Designing an antibody Fv against a halobacterial ubiquitin-like protein

The starting design is an antibody Fv that finds no well-defined seat on its target, a ubiquitin-like domain-containing protein from Halobacteria. All structures here are modelled, so every effect on binding is a prediction rather than a measurement.

Target sequence: MSADDNRITLTIVSSSGDLEDEFPVKQKIQALKTSVMGRLNIDPDESEEYQLVYDGDPLASGKTLEELDIPDGAELVLEPEPEVI

Starting design: VH: QVQLVQSGGEVKKPGASVKVSCKASGYGFRTSAISWVRQAPGQGLEWMGWIKVYDEITKYAQKVQGRVSMTIDTHTSTANMELRSLRSDDTAVYYCAKQPVGGLRRGYNYNKVVWGQGTTVTVSS VL: DVVMTQSPLSLPVTLGQPASISCRSSQSLLDSFGNNRLSWFQQRPGQSPRRLIYKASNRISGVPDRFSGSGSGTDFTLKISRVEAEDVGVYYCMQTNHYPHTFGGGTKVEIK

Backbone model:
Amino acid sequence: MSADDNRITLTIVSSSGDLEDEFPVKQKIQALKTSVMGRLNIDPDESEEYQLVYDGDPLASGKTLEELDIPDGAELVLEPEPEVI
Amino acid sequence: QVQLVQSGGEVKKPGASVKVSCKASGYGFRTSAISWVRQAPGQGLEWMGWIKVYDEITKYAQKVQGRVSMTIDTHTSTANMELRSLRSDDTAVYYCAKQPVGGLRRGYNYNKVVWGQGTTVTVSS
Amino acid sequence: DVVMTQSPLSLPVTLGQPASISCRSSQSLLDSFGNNRLSWFQQRPGQSPRRLIYKASNRISGVPDRFSGSGSGTDFTLKISRVEAEDVGVYYCMQTNHYPHTFGGGTKVEIK
């Protein structure tokens, strides 16, 4: 493991199942989302219909785990994105 | 539970501006976007637009495009809507609304809407 | 703009009887995933609106089961199987498939 690829453990919770793994802190939320969707058997092409949520806050797709200060051991929820009225 | 509390009613003259605030009480916004809807006296609901809370991307109804600005202050959990160059037909109750998100695994209803109490803006000469 | 046409504009109804409200859109509300982007809202006198139905037919948790939505594409219906006194108010359909989002003109439900 290089210093450039510091990793944290995340638990990803969804209605399709859960997974736990290590992820690079410099990974963007969009890339994280599509990766975990595929592993949870949710079509990654539907990624714009889903969001990742930490502690009740939707995570901006263009930010990294590091930029969002996501702690090691965090639980993220993968859920359908609400329709915006 | 999270409520949206709006600023108080205002009386304005034509040509002035108004800023309506919408504060999320509790544990912050807990939503991806804030929507704004208005209702003229005795009339139906009219969509004005929305703002994404964390990206601050906006979408405005064409009817108010150029006169409206929607902003977010995440430190105070407050959304603001400013309407400039007011006209008498801007007289309305202005509502903010959100769809809560919140990390529930199963049975979570992502489509429930929380509304502010409304802010009456009266534009008269 | 997508025009949302509700009928009737006023609907006096006897307590315990059914009510039916129509909403027609000038363009299809089916999105690319096959969902109808149509909601129904209730506004009781002096109150903020309340969402009853989303995606044409899905009832929001806590909304009584006497409310049901149906329809697809351009034609939608809200039904109240047995009207109660608390159902008095104005009902709006709203589309979120096209910008700007637009509401129907409203249907005022009254007890006669």

Binder residues are marked VH or VL, and numbering is sequential along each chain. Each trial alters the best design so far, called the incumbent.

Problem 1. If VH Y110->T and VL T96->I are made, would you expect a stronger or weaker binder?

Solution. Much stronger, by prediction, and this becomes the incumbent. The Fv now settles on the target's C-terminal tail, with VH T110 against target P82 and VL I96 against target E83 and I85. The smaller threonine may make room while isoleucine adds nonpolar surface, but their contributions cannot be separated.

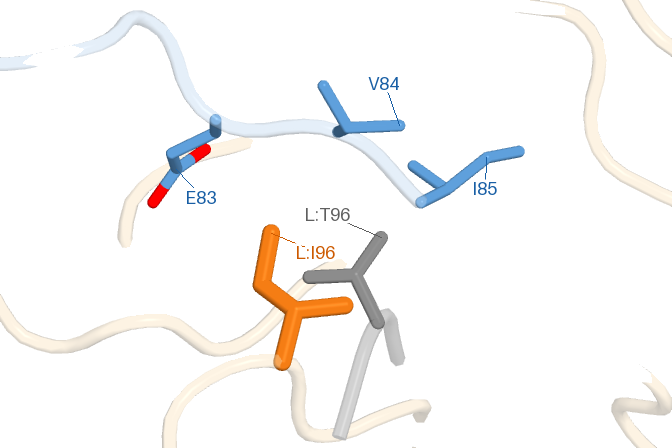
VL T96->I beside target E83, V84 and I85, with the old side chain gray, the new one orange and target residues blue. Throughout, dashed lines are the polar contacts of just the one model drawn; the discussion ignores those that don't recur across predictions.

Problem 2. Should VH I57->Y with VH Q99->Y be avoided?

Solution. Yes, predicted binding drops sharply, and no reliable pose remains. VH I57 only grazes target S61, but VH Q99 hydrogen-bonds to the backbone of target E83 and I85 and rests against V84. A bulky tyrosine probably cannot reproduce those bonds.

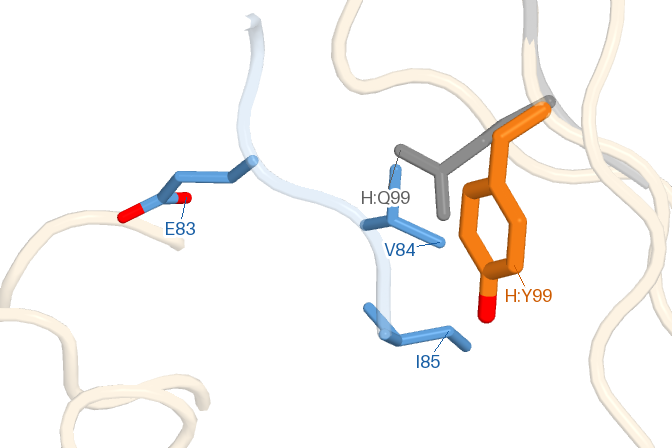
VH Q99->Y laid onto the incumbent's pose, with target E83, V84 and I85.

Problem 3. How do VH L104->P and VL M94->Y alter recognition of the target?

Solution. Modelled recognition worsens greatly. VL Y94 keeps methionine's contact with target I85 and adds a hydrogen bond to its backbone. However, VH P104 loses leucine's faint contacts, and neighbouring VH G103 and R105 give up interactions along target D55 to D57. Proline may bend CDR-H3 away from that loop.

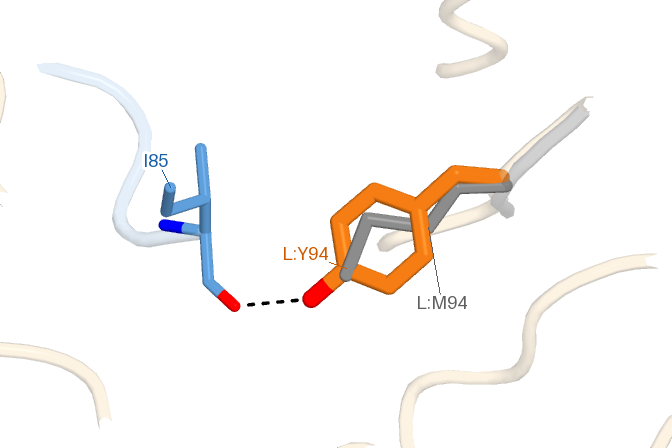
VL M94->Y beside target I85, with the old binder laid onto the new pose.

Problem 4. If VL I96->V and VL H101->F are adopted, are they worth keeping?

Solution. No, computed binding declines steeply and the pose becomes uncertain. Both original residues lie against target I85, and VL H101 also hydrogen-bonds to its backbone. Valine has less reach and phenylalanine's ring cannot make that bond, so either may loosen the tail.

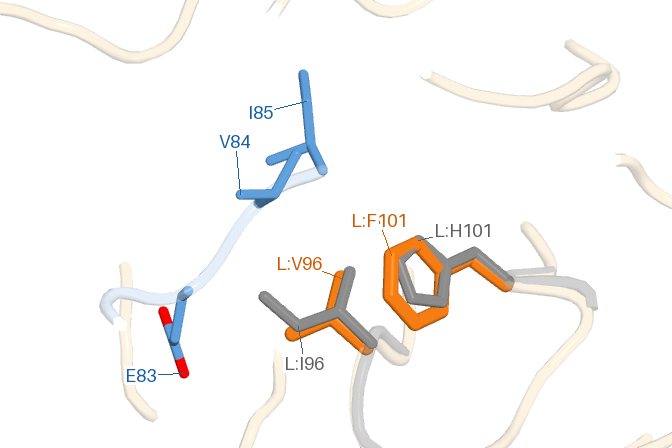
VL I96->V and VL H101->F laid onto the incumbent's pose, with target E83, V84 and I85.

Problem 5. With VH Y54->A and VH D55->A, would you call the binder stronger or weaker?

Solution. Weaker, in the model. VH Y54 covers target P58, L59 and A60, and VH D55 also meets target A60. Neither alanine holds a contact, presumably because a methyl group is too short, and VH R106 loses its salt bridge to target D57.

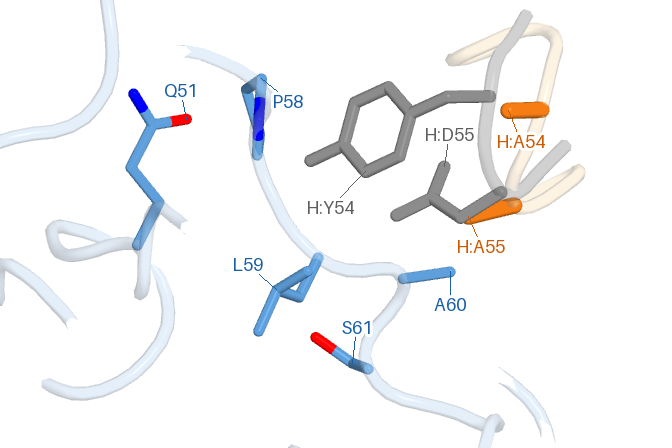
VH Y54->A and VH D55->A with target Q51 and P58 to S61.

Problem 6. Should VH P100->D with VL N35->D be avoided?

Solution. No, the pair boosts predicted binding and joins the incumbent. Direct contacts explain little: neither old residue holds the target, VH D100 only brushes target P82, and VL D35 makes no lasting contact.

Elsewhere, VH R30 gains a salt bridge to target D57 and a hydrogen bond to the backbone of target P58, and VH Q99 now packs against target I85. VH G103 and R105 lose some contacts in exchange. Removing proline may let CDR-H3 resettle, although neither replacement is tested alone.

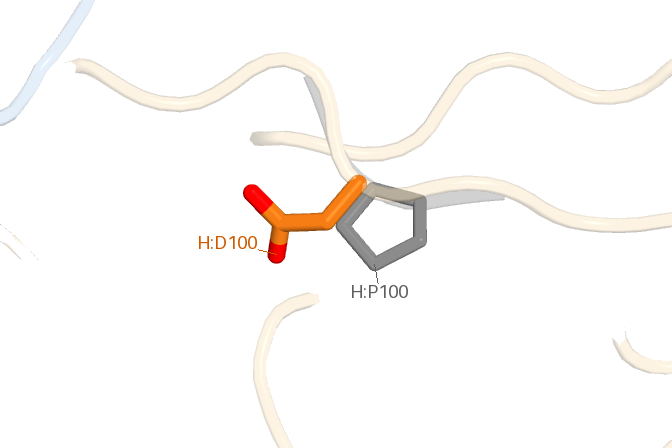
VH P100->D, with no target residue near enough to draw.

Problem 7. What do VH G102->K and VH L104->G do to recognition?

Solution. Predicted recognition becomes far poorer. VH G102 sits close to target Q51, P58 and P82, where lysine may not fit, and VH K102 finds no stable partner. VH L104 lies against target E79 and bonds to it through its own backbone, whereas glycine merely skims target V77.

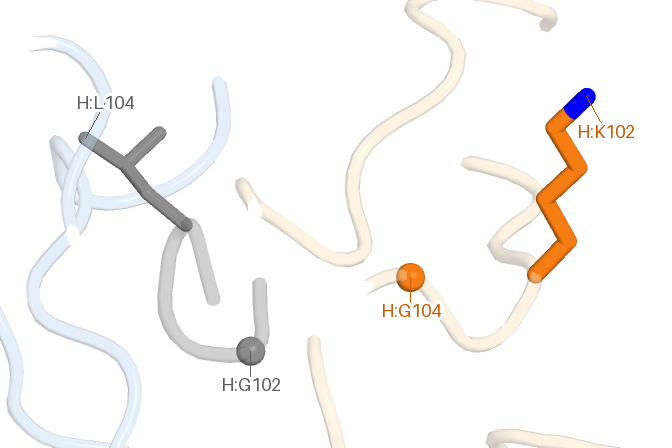
VH G102->K and VH L104->G, with the old binder laid onto the new pose and no target residue near enough to draw.

Problem 8. Are VH Y54->S and VH V101->L worth keeping?

Solution. No, binding is expected to decline. VH L101 retains valine's contacts with target Q51 and P82, but VH S54 trades tyrosine's packing along target P58 to A60 for a light touch on A60. The missing ring is the likelier cause.

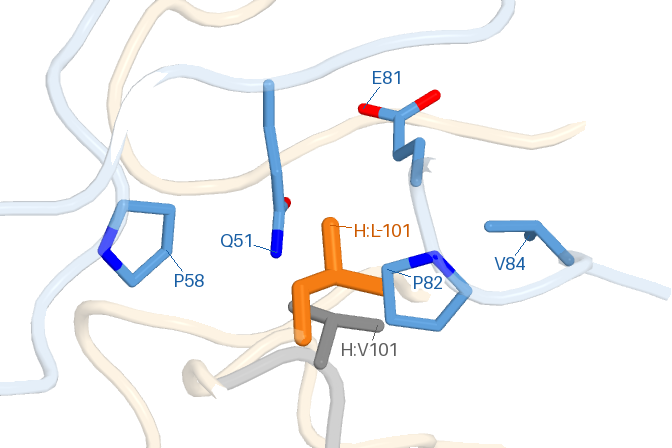
VH V101->L among target Q51, P58, E81, P82 and V84.

Problem 9. Do VH S35->D and VL Y54->T give a stronger or weaker binder?

Solution. Far weaker, as computed, with no dependable pose. VH S35 lies against target I85, while VL Y54 scarcely reaches target E83. Burying a charged aspartate beside that isoleucine is plausibly costly.

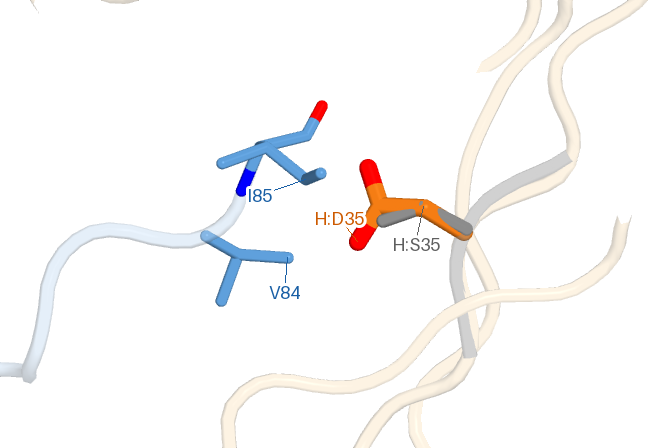
VH S35->D laid onto the incumbent's pose, with target V84 and I85.

Problem 10. Should VH Y54->L with VH G103->P be avoided?

Solution. Yes, modelled binding falls heavily. VH L54 still meets target P58 and A60 but misses L59. VH P103 packs against target V53 and P58 in place of glycine's backbone-to-backbone hydrogen bond with target G56. Proline is rigid and lacks an amide hydrogen, which may explain the lost bond.

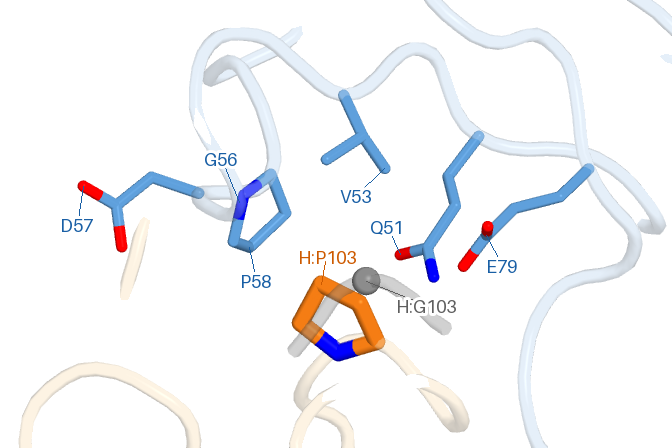
VH G103->P near target V53, G56, D57 and P58.

Problem 11. How do VH G103->F and VL I96->Q change recognition?

Solution. It is predicted to worsen greatly. VH F103 loses the bond to target G56, again suggesting that this spot suits glycine. VL Q96 bonds to the backbone of target V84 but gives up isoleucine's packing, and VH Q99 loses both hydrogen bonds to the tail.

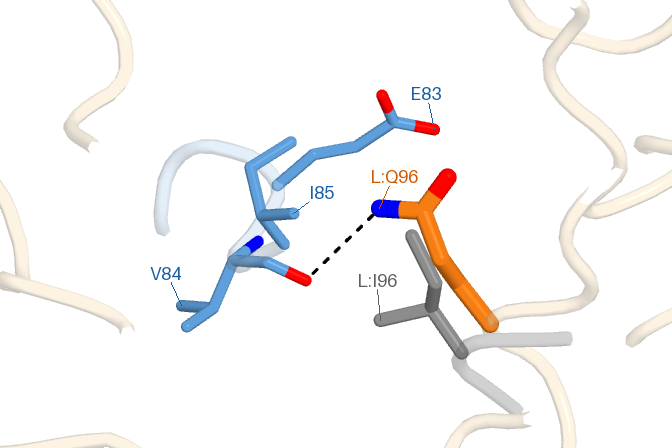
VL I96->Q beside target E83, V84 and I85.

Problem 12. If VH K52->S and VH N111->R are adopted, do they earn their place?

Solution. No, expected binding declines sharply and no clear pose emerges. Serine cannot replace the salt bridge from VH K52 to target E81. VH N111 only grazes target E83, and arginine may crowd the site despite its complementary charge.

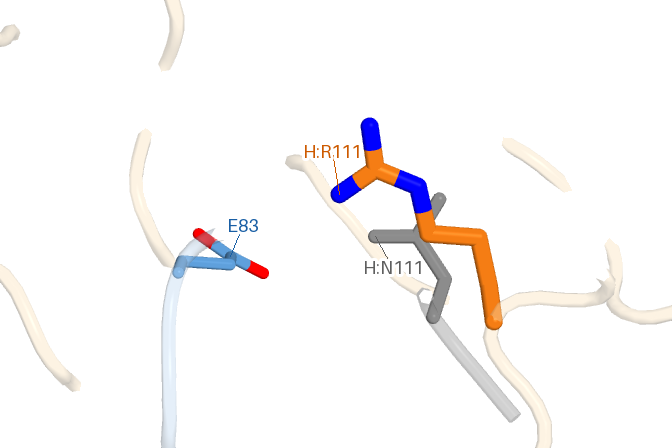
VH N111->R laid onto the incumbent's pose, with target E83.

Problem 13. Would VL S39->K and VL K55->R make the binder stronger or weaker?

Solution. Much weaker, by prediction. Both new residues form salt bridges with target E83, which their predecessors only touch. Yet VL R51 loses its own bridge there, and VH V113 loses target I85. Extra positive groups may simply compete for one glutamate and disturb the tail.

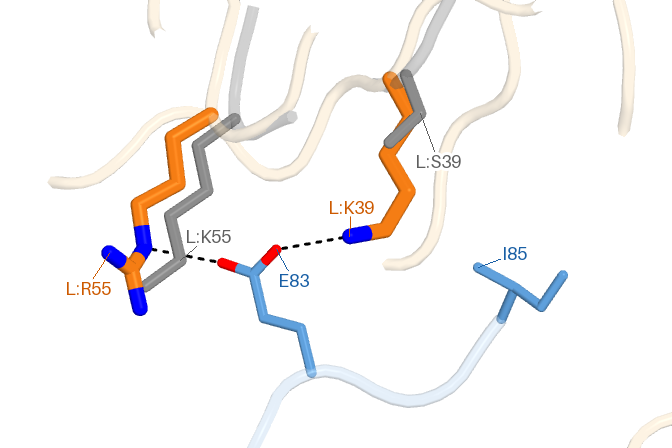
VL S39->K and VL K55->R with target E83 and I85, the old binder laid onto the new pose.

Problem 14. Should VH Y54->W with VL H101->F be avoided?

Solution. Yes, computed binding drops a long way. VH W54 keeps target P58 and reaches E81 but leaves L59 and A60. VL F101 retains packing against target I85 without histidine's hydrogen bond. An aromatic ring alone may not suffice at these positions.

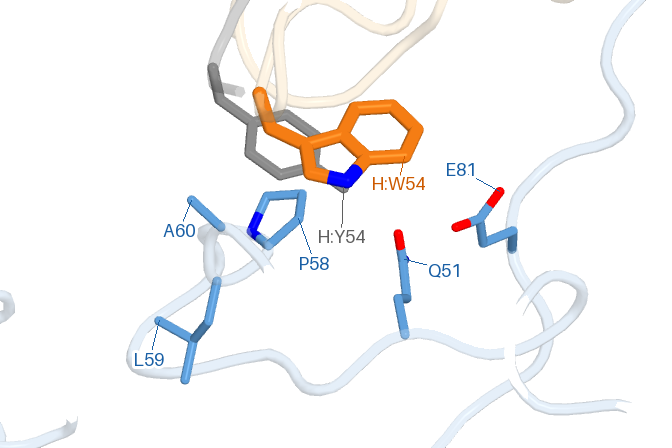
VH Y54->W with target Q51, P58, L59, A60 and E81.

Problem 15. How do VH T31->F and VL F33->Y affect recognition?

Solution. Modelled recognition worsens. VH F31 presses on target D57 and P58, which threonine only brushes, and may displace VH R30, whose bonds to both disappear. VL Y33 keeps target P80 and hydrogen-bonds to target Y50, but sacrifices packing against target E49 and Y50.

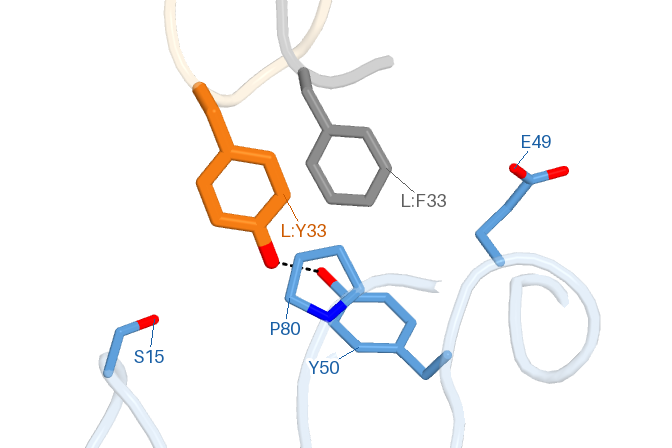
VL F33->Y with target S15, E49, Y50 and P80.

The best design is the incumbent from trial 6, carrying VH P100->D, VH Y110->T, VL N35->D and VL T96->I. It is predicted to bind far better than the start, with moderate confidence in its interface.

Final design: VH: QVQLVQSGGEVKKPGASVKVSCKASGYGFRTSAISWVRQAPGQGLEWMGWIKVYDEITKYAQKVQGRVSMTIDTHTSTANMELRSLRSDDTAVYYCAKQDVGGLRRGYNTNKVVWGQGTTVTVSS VL: DVVMTQSPLSLPVTLGQPASISCRSSQSLLDSFGDNRLSWFQQRPGQSPRRLIYKASNRISGVPDRFSGSGSGTDFTLKISRVEAEDVGVYYCMQINHYPHTFGGGTKVEIK

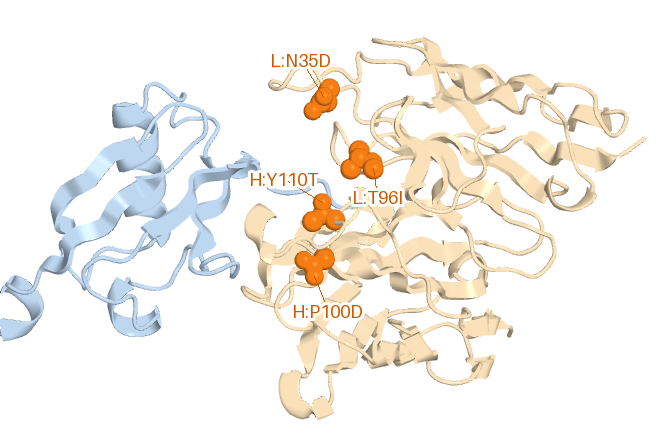
The final complex, with the target pale blue, the binder pale orange and side chains that differ from the start as orange spheres.

Because replacements come in pairs, preferences at single positions are inferences. The predictions favor a largely nonpolar pocket for target I85, lined by VL F41, M94 and I96 and VH V113 and W115, with a small, neutral VH S35. VH Q99 and VL H101 supply polar side chains for the tail's backbone, and compact VH T110 meets target P82.

Around that pocket, they favor tyrosine at VH 54, phenylalanine at VL 33, and glycines at VH 102 and 103. Basic VH R30, K52 and R105 and VL R51 pair with target D57, E81, E75 and E83 respectively. The predictions disfavor proline at VH 103 or 104, added bulk or charge around target I85, further positive residues crowding target E83, and new contacts bought at the cost of existing hydrogen bonds to the target's backbone.